# Filling a Greasy Groove with a Polar Rim

How does a small protein hold on to a surface that is oily in the middle and polar or charged around the edge? The oily part rewards side chains that shed water and fill space. The rim offers hydrogen bonds and charges, but only to partners of the right kind. A binder for this site has to satisfy both at once, and a side chain that suits one part may be wasted a few ångströms away.

The target is a phage tail assembly protein from *Allobaculum stercoricanis*; the sequence shown may be one domain of it. The binder is a minibinder of 67 residues. The structures and the effects described here are all computed by a prediction model, and no experiment has confirmed them.

Target sequence: MAQKFSFKKLKKAIFPVELPDGTTVTLREPTKAELEAINDAGQQEDMVSLLALALSANLEGKTFSAEDFDEFSVTELLQFSQAYTDFINELYPKN

Starting binder: MPRRSSLLRFMMRFSNRFLDEHPDDDDADEEFEELIEELADEGIDPDEIELVLPYVEFMRRIRRILS

Co-folded model of the target and the binder:
């Protein structure tokens, strides 16, 4: 008897994030389209749009924009990008 | 010094140029040190420059996943 594959039963990695204002979002694996948008923001040299796209890949259905990062320092933005990188590396381990 | 958004854009521009020139070269340490020196010449804080390597690695990973 053949085993049934179910997209709903796949194990899903998450990355809980608490923003400075106390807002909590649970990041999920981005779709290919979301990864393409993240890459395009990087090519356009737009760090805050890149991170807003990353945060918008969440389970709560929240959408973030560049304006949500107006109060962040360069260091805070870069440190969050490092944390997101660690999450991406867990999703797609090197072989 | 430039405003935050100009600073980040500058760092990302130099990082993108480095990635375009060295897409798969793990032994590009000498060229990476040149990138670091260019950023320092533009007046970027050493503590911020220290975070460039993680960003470069992140973008290299994304590019490989999408390729």
């Amino acid at each position: 008897m053949a085993q049934k594959f179910s997209f709903k039963k796949l194990k899903k990695a998450i990355f809980p994030v608490e923003l400075p204002d106390g807002t909590t979002v649970t990041l999920r694996e981005p779709t290919k389209a979301e990864l393409e948008a993240i890459n395009d923001a990087g090519q356009q040299e737009d760090m805050v749009s890149l991170l807003a796209l990353a945060l918008s890949a969440n389970l709560e259905g929240k959408t973030f924009s560049a304006e949500d990062f107006d109060e962040f320092s360069v260091t805070e933005l870069l440190q969050f990008s490092q944390a997101y990188t660690d999450f991406i590396n867990e999703l797609y381990p090197k072989n | 010094m430039p405003r935050r958004s100009s600073l980040l854009r500058f760092m990302m521009r130099f990082s993108n140029r480095f990635l375009d020139e060295h897409p798969d070269d793990d032994d590009a340490d000498e060229e990476f040190e040149e990138l670091i020196e260019e950023l320092a010449d533009e007046g970027i804080d050493p503590d911020e420059i220290e975070l460039v390597l993680p960003y470069v690695e992140f973008m290299r990973r994304i590019r490989r996943i999408l390729s």

## The site and the two helices that meet it

On the target, Leu35, Ile38, Met47, Leu50, Val74, Leu77, Leu78 and Ile88 supply much of the oily surface. Around them lie Asn39, Gln82 and Asn89, the acidic Glu45 and, near the chain's end, Tyr92 and Lys94. The starting binder meets this surface with its helices 1 and 3, while helix 2 stays away from it. Each variant below changes the best design so far, and replaces it only if its predicted affinity is higher.

I would like to ask, if you don't mind, whether L51G/I62H is bad news for the binding of the binder. Yes, it's very bad news: the predicted affinity falls far below the starting design's, which stays the best. Both positions are on helix 3, where Leu51 packs against the target's Leu78 and Ile62 against its Asn39. The model finds no dependable placement for the variant, so new contacts can't be read. Glycine has no side chain to cover Leu78 and histidine is more polar than isoleucine, so lost oily contact is a plausible cause, though the two replacements can't be separated.

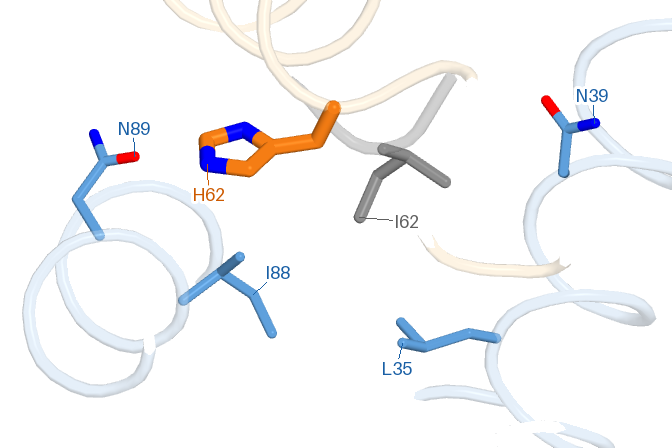
Close-up of I62H laid onto the earlier design's pose, with the old side chain gray, the new one orange and the target's Leu35, Asn39, Ile88 and Asn89 blue. In every panel, a dashed line is a polar contact in that particular model; the text counts only contacts that most of the models share.

In which direction does M12A/D29G shift affinity for the target? Upward; the model expects affinity to rise, and this variant becomes the best design so far. Met12, on helix 1, touches the target's Gly42, Glu45, Asp46 and Met47, whereas Ala12 keeps only Glu45. Residue 29, on helix 2, has no steady target contact before or after. Nearby, the binder's Arg9 loses its hold on Glu45 and on the backbone of Gln44. With fewer contacts overall, the contacts don't explain the gain, and neither replacement can claim it alone.

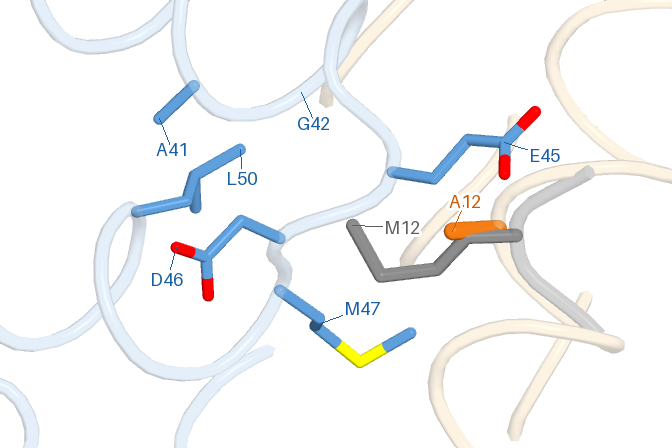
Close-up of M12A with the target's Ala41, Gly42, Glu45, Asp46, Met47 and Leu50.

Imagine a version of this binder that differs from the best design so far only by F58L. How does its affinity for the target compare? Higher than the reference, by prediction, so leucine is carried forward. Phe58, on helix 3, reaches the target's Ile38, Leu50, Tyr84, Thr85 and Ile88. Leu58 keeps the last three and gives up Ile38 and Leu50. Close by, the binder's Glu57 now packs on Thr85 and forms a salt bridge with Lys94, and Ile62 reaches Leu35, while Arg61 no longer packs on Tyr92. It seems that a compact, oily side chain suits this spot better than an aromatic ring.

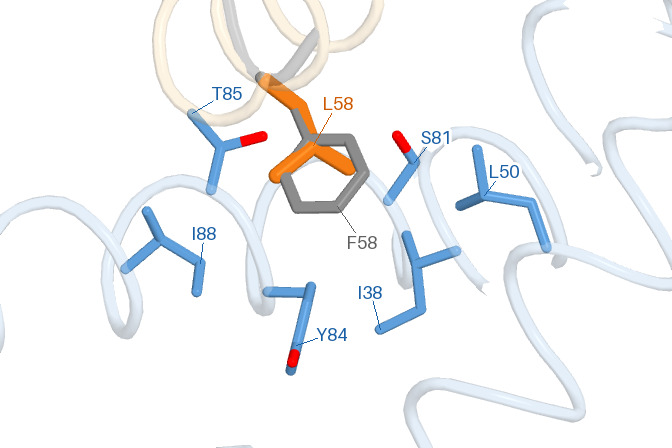
Close-up of F58L with the target's Ile38, Leu50, Ser81, Tyr84, Thr85 and Ile88.

## The edge near Thr85 and Lys94

Rate P54L/E57N as positive, negative or null for affinity. Negative, most likely, and by a wide margin in the prediction; the best design so far stays as it was. On helix 3, Pro54 packs on the target's Gln82, and its backbone hydrogen-bonds to Thr85. Leu54 keeps Gln82 but loses that hydrogen bond. Asn57, which has no charge, gives up Glu57's packing on Thr85 and its salt bridge with Lys94. The lost hydrogen bond is a plausible part of the cost, but the variant doesn't show how the blame divides.

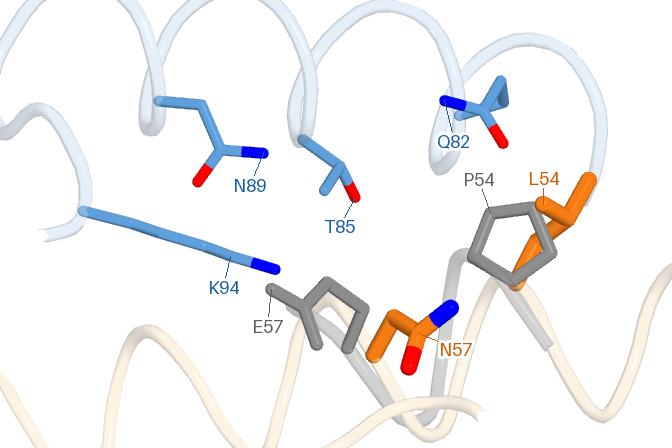
Close-up of P54L and E57N with the target's Gln82, Thr85, Asn89 and Lys94.

And L8F/E57L: good idea or bad idea for binding? Bad idea; predicted binding drops a long way, and the variant is set aside. On helix 1, Leu8 packs on the target's Met47 and Val74, and the larger Phe8 adds Val48, Leu77 and Leu78. On helix 3, Leu57 loses both Thr85 and the salt bridge with Lys94, while the binder's Arg61 lets go of Asn89 and Lys94 and packs on Tyr92 instead. The wider contact of the phenylalanine evidently doesn't rescue the variant, but which replacement does the harm remains open.

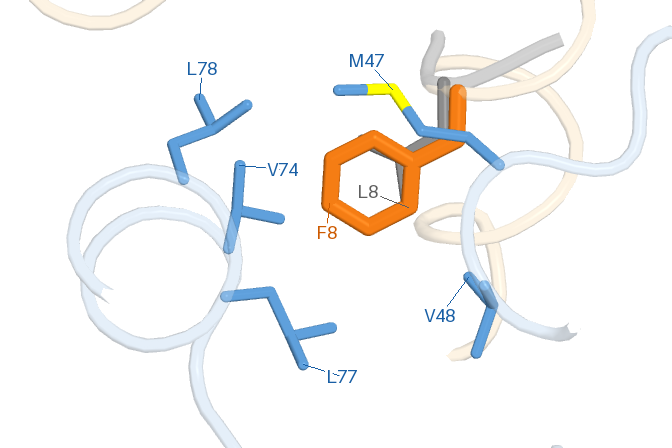
Close-up of L8F with the target's Met47, Val48, Val74, Leu77 and Leu78.

## The start of helix 1 and the outward-facing positions

Can the R4F/R63M variant out-bind the best design so far? No, it is predicted to fall far short, and it isn't kept. Arg4, near the start of helix 1, uses its side chain to hydrogen-bond to the target's backbone at Phe69 and Phe72, and also packs on Val74 and Leu77. Arg63, on helix 3, only grazes Asn39 and Gln43. The variant has no reliable predicted placement, so its contacts can't be compared. Phenylalanine can't make arginine's side-chain hydrogen bonds, which is a likely part of the loss, although R63M isn't tested separately.

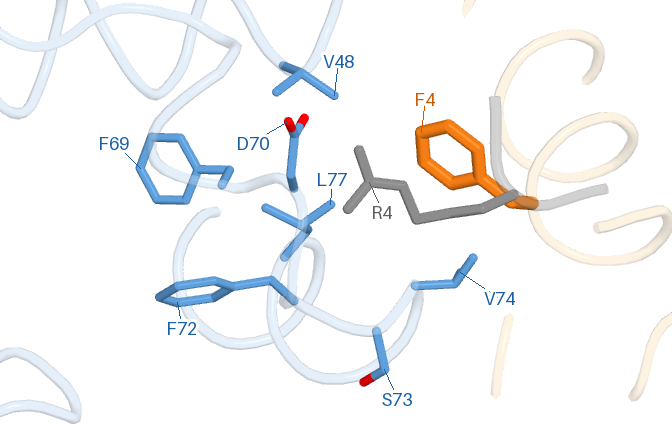
Close-up of R4F laid onto the earlier design's pose, with the target's Val48, Phe69, Asp70, Phe72, Ser73, Val74 and Leu77.

Is R64W bad news for binding, or good? Neither: predicted affinity is about the same, and the arginine stays. Residue 64 lies near the end of helix 3, and neither Arg64 nor Trp64 has a steady contact with the target. Swapping a charged side chain for a large aromatic one probably matters little where there is no target surface to meet.

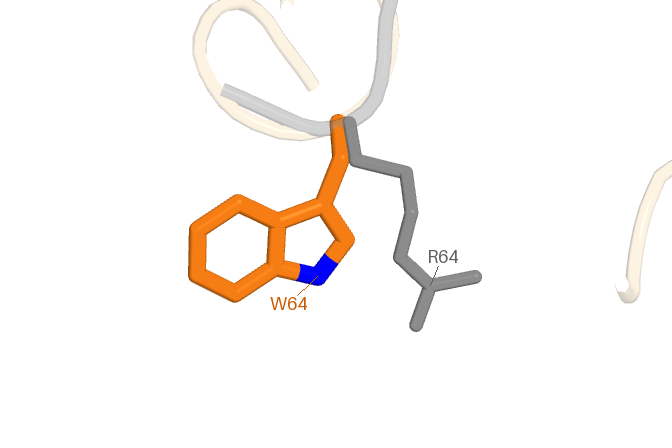
Close-up of R64W, with no target residue near enough to be drawn.

Predict the direction in which R9K shifts affinity for the target. Neither direction; affinity is likely unchanged, and the best design so far keeps Arg9. On helix 1, Arg9 just brushes the target's Glu45, while Lys9 packs on it. Both side chains carry a positive charge beside an acidic residue, which may be why the exchange costs nothing in the prediction.

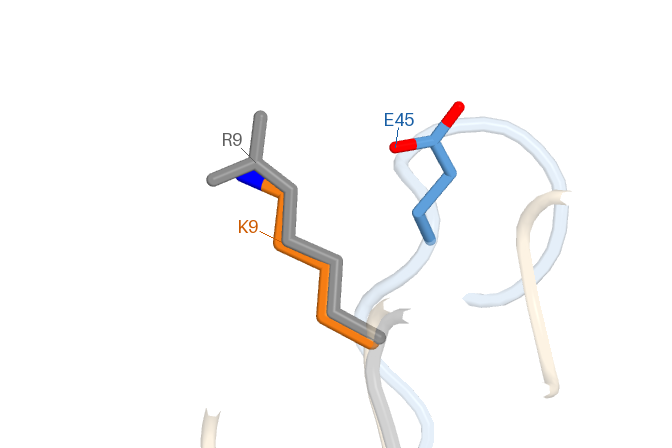
Close-up of R9K with the target's Glu45.

Now picture the same binder with only E38R changed. How does its affinity compare with the reference? It is comparable, roughly unchanged by prediction, and the replacement isn't carried forward. Residue 38 sits on helix 2, and neither the glutamate nor the arginine has a steady target contact. Even a reversal of charge seems to count for little this far from the interface.

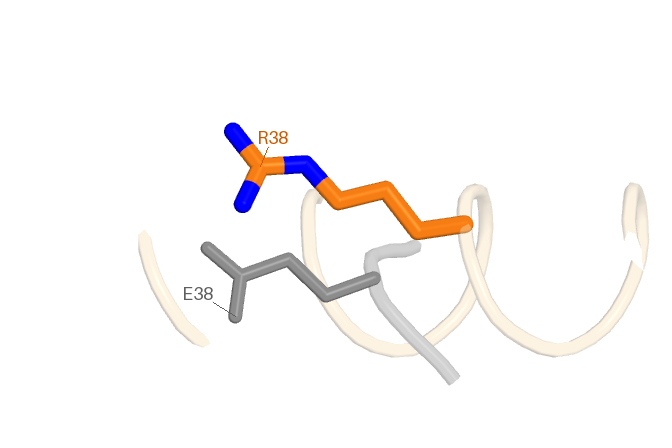
Close-up of E38R, the old binder laid onto the new pose, with no target residue near enough to be drawn.

## The patch around Leu35 and Asn39

How would you rate E57N/L66R for affinity: positive, negative or null? Negative, most likely, with a large predicted loss, so the best design so far stands. Near the end of helix 3, Leu66 packs on the target's Leu35, Glu36 and Asn39. Arg66 keeps Glu36 and Asn39 but leaves Leu35. Asn57 merely grazes Thr85 and has no salt bridge with Lys94. A charged side chain is probably a poorer match for the oily Leu35, even with the acidic Glu36 next door, but E57N may share the blame.

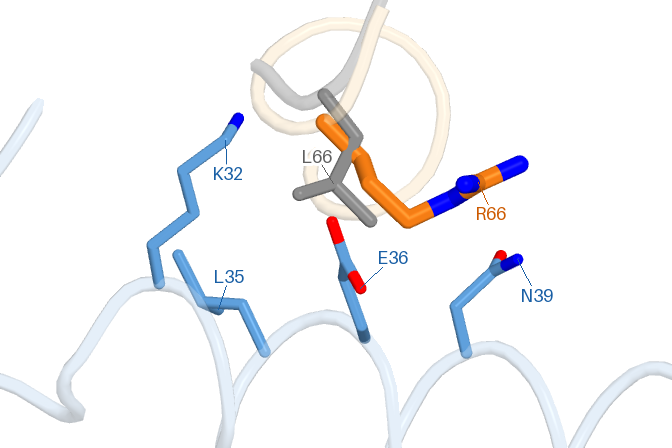
Close-up of L66R with the target's Lys32, Leu35, Glu36 and Asn39.

Would L51V/L66N be a good idea or a bad idea for binding? Bad idea; predicted binding drops plainly, and both leucines stay. The smaller Val51 still packs on the target's Leu78. Asn66 holds on to Leu35 and Asn39, and its side chain gains hydrogen bonds to the backbone of Leu35 and Glu36. Elsewhere the binder's Arg4 loses Leu77 and Glu48 loses Val74. The new hydrogen bonds don't appear to repay what is lost, perhaps because asparagine is less oily than leucine, though L51V may contribute too.

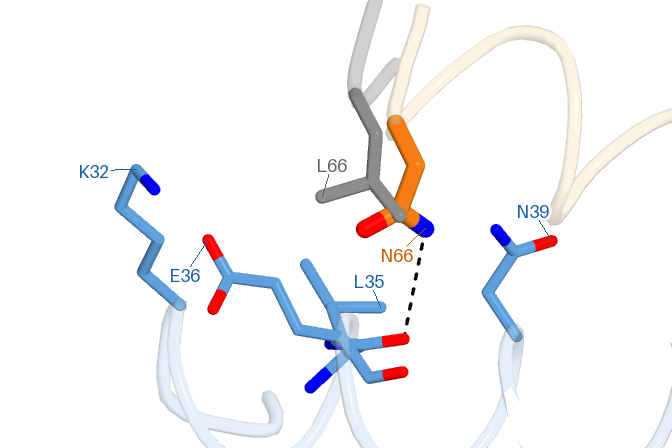
Close-up of L66N with the target's Lys32, Leu35, Glu36 and Asn39.

Does Y55F/I62S out-bind the best design so far? No, it falls well short in the prediction, and it is dropped. Both positions are on helix 3. Phe55 lacks tyrosine's hydroxyl group yet packs on the same target residues, Met47 and Leu50. Ser62 still meets Leu35 and Asn39 and adds a hydrogen bond to Asn39. The listed contacts therefore don't account for so large a drop. Serine is smaller and more polar than isoleucine, which may weaken the oily contact, but the variant can't say which replacement matters more.

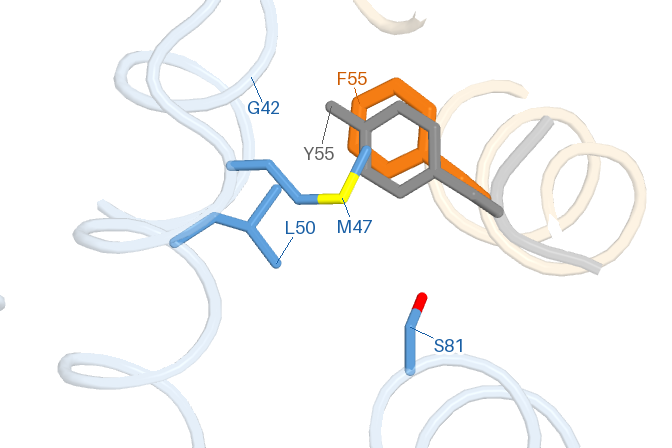
Close-up of Y55F with the target's Gly42, Met47, Leu50 and Ser81.

## Helix 1 between Glu45 and Val74

Should R9E/M11W be taken as bad news for the binder? Yes, it's bad news: predicted affinity is lower, and the variant isn't kept. Glu9 grazes the target's Glu45 just as Arg9 does, but now two negative charges face each other. Met11 packs on Leu78, whereas the bulky Trp11 only brushes Met47. Repulsion at Glu45 is a reasonable suspect, and so is the lost packing on Leu78; the two can't be told apart here.

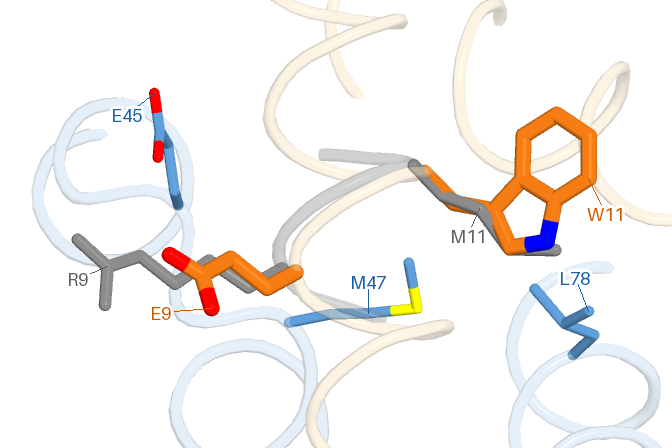
Close-up of M11W and R9E with the target's Glu45, Met47 and Leu78.

Which way does A12E move affinity for the target? Downward; affinity likely drops, and by a lot, so Ala12 remains. Glu12 makes more contacts than alanine, packing on the target's Glu45, Asp46 and Met47, and its side chain hydrogen-bonds to the backbone of Met47. But the binder's Arg13 loses its salt bridge with Glu45, Arg4 loses its hydrogen bond at Phe72, and Leu8 leaves Met47. A negative charge set beside two acidic residues is the likely trouble.

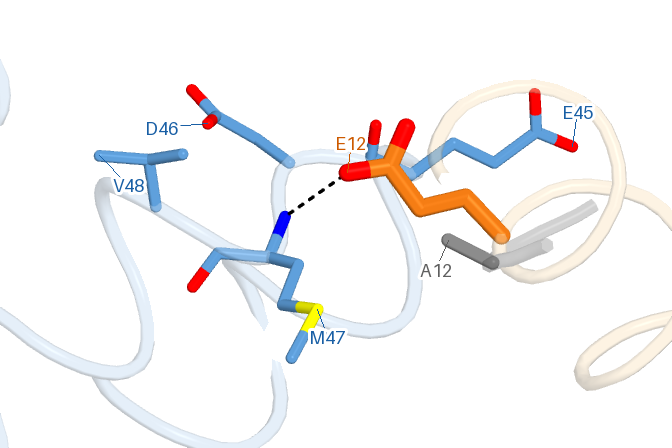
Close-up of A12E with the target's Glu45, Asp46, Met47 and Val48.

Suppose the best design so far is altered only by L7R/R61K. How would its affinity compare? Higher than the reference, by prediction, and the variant becomes the new best. Arg7, on helix 1, packs on the target's Val74 as Leu7 does. On helix 3, Lys61 keeps Arg61's hydrogen bonds to Asn89 and to the backbone of Tyr92, and packs on Asn89, Tyr92 and Asn95 instead of Lys94. The binder's Leu8 gains Leu77 and Met11 gains Val74, while Glu57 loses its salt bridge with Lys94. Moving off a like-charged lysine may help, but the gain belongs to the pair.

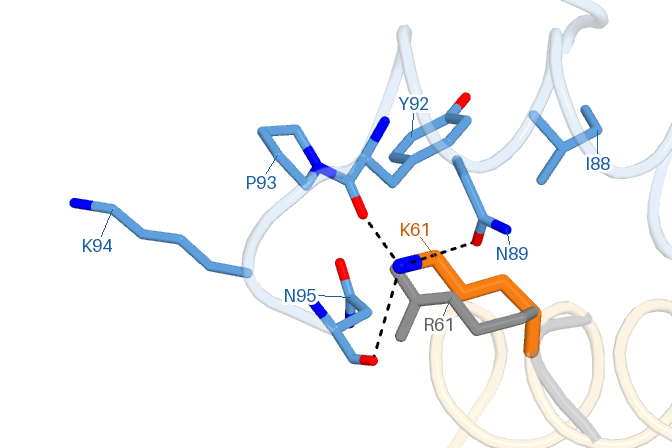
Close-up of R61K with the target's Ile88, Asn89, Tyr92, Pro93, Lys94 and Asn95.

## Helix 3 from end to end

Rate R64W, now placed in this newer design, as positive, negative or null. Null, most likely: the predicted affinity is about the same, and Arg64 stays. The arginine just reaches the target's Asn95, and the tryptophan lightly touches Tyr92 and Pro93 instead, while the binder's Lys61 stops packing on Asn95. One marginal contact replaces another, which fits so small an effect.

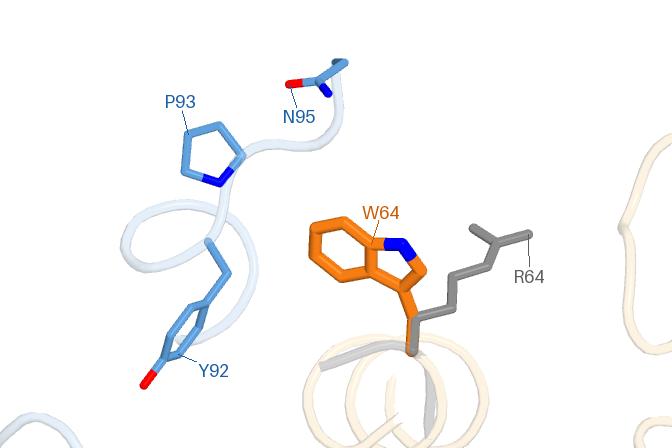
Close-up of R64W with the target's Tyr92, Pro93 and Asn95.

What about L58Y: good idea or bad idea? Bad idea; binding is predicted to drop, and Leu58 is retained. Tyr58 packs on the target's Ile38, Leu50, Tyr84 and Thr85 but gives up Ile88. Around it, the binder's Met59 loses Asn39 and Ile62 loses Leu35. A bulkier aromatic side chain again seems less suitable here than leucine, even though it touches more of the oily surface itself.

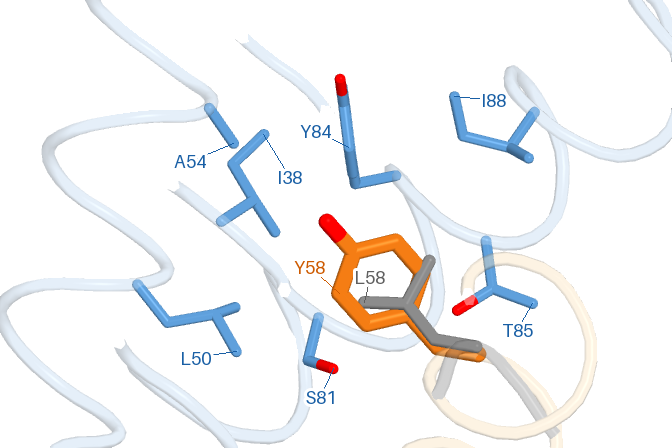
Close-up of L58Y with the target's Ile38, Leu50, Ala54, Ser81, Tyr84, Thr85 and Ile88.

Can the E48D/R64W variant out-bind the best design so far? No, the prediction has it falling short, and it isn't adopted. Asp48, on helix 3, still packs on the target's Val74, adds Leu78 and hydrogen-bonds to Thr75. Trp64 packs on Asn95. Meanwhile the binder's Leu8 loses Leu77, Met11 loses Val74 and Met59 loses Asn39. Since R64W alone leaves this same design's predicted affinity about level, the drop points to E48D, perhaps because the shorter acid disturbs its neighbors.

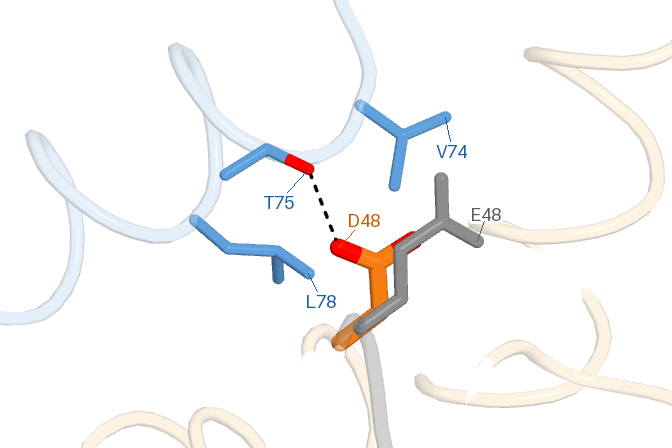
Close-up of E48D with the target's Val74, Thr75 and Leu78.

The overall best is therefore the design that carries M12A, D29G, F58L, L7R and R61K together. Its predicted affinity is far higher than the starting binder's, and its predicted interface is confident.

Final binder: MPRRSSRLRFMARFSNRFLDEHPDDDDAGEEFEELIEELADEGIDPDEIELVLPYVELMRKIRRILS

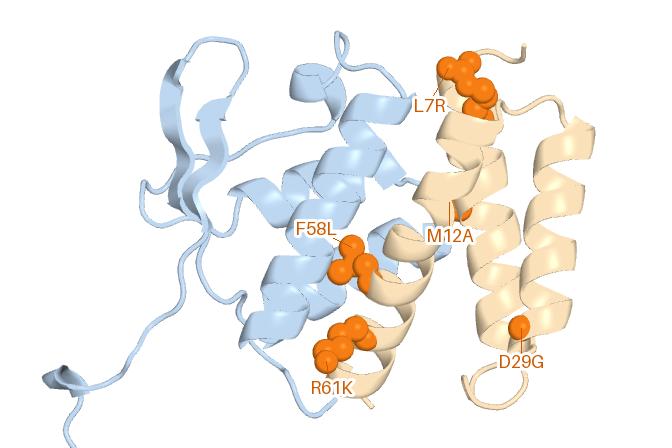
The whole final complex, with the target pale blue, the binder pale orange and the side chains that differ from the start shown as orange spheres.

## What this target wants from a binder

The predictions favor an oily face on helix 3. Leu51 covers the target's Leu78, Ile62 and Leu66 cover the patch around Leu35 and Asn39, and Leu58 sits against Tyr84, Thr85 and Ile88. Position 58 gives the clearest lesson, because single replacements show leucine doing better than either phenylalanine or tyrosine. At 51, 62 and 66, every smaller or more polar replacement belongs to a losing variant, but always alongside another change, so the advice to keep them oily is sensible rather than proven.

Near the target's Glu45, the predictions favor positive charge at positions 9 and 13 and a small, neutral residue at 12. A glutamate at 12 is the one to avoid most firmly; at 9 it is suspect. Arg4 appears valuable for its side-chain hydrogen bonds to the target's backbone, and Lys61 works well beside Asn89 and Tyr92. Pro54 and Glu48 also look worth keeping.

Glu57 is less certain. Replacing it always accompanies a large loss, yet the best design no longer has its salt bridge with Lys94. Positions 38 and 64 look tolerant, so effort is better spent elsewhere. Finally, more contacts don't guarantee a better prediction: A12E and L58Y both add some and still lose. What counts is whether a side chain's size and charge suit its surroundings and leave its neighbors in place.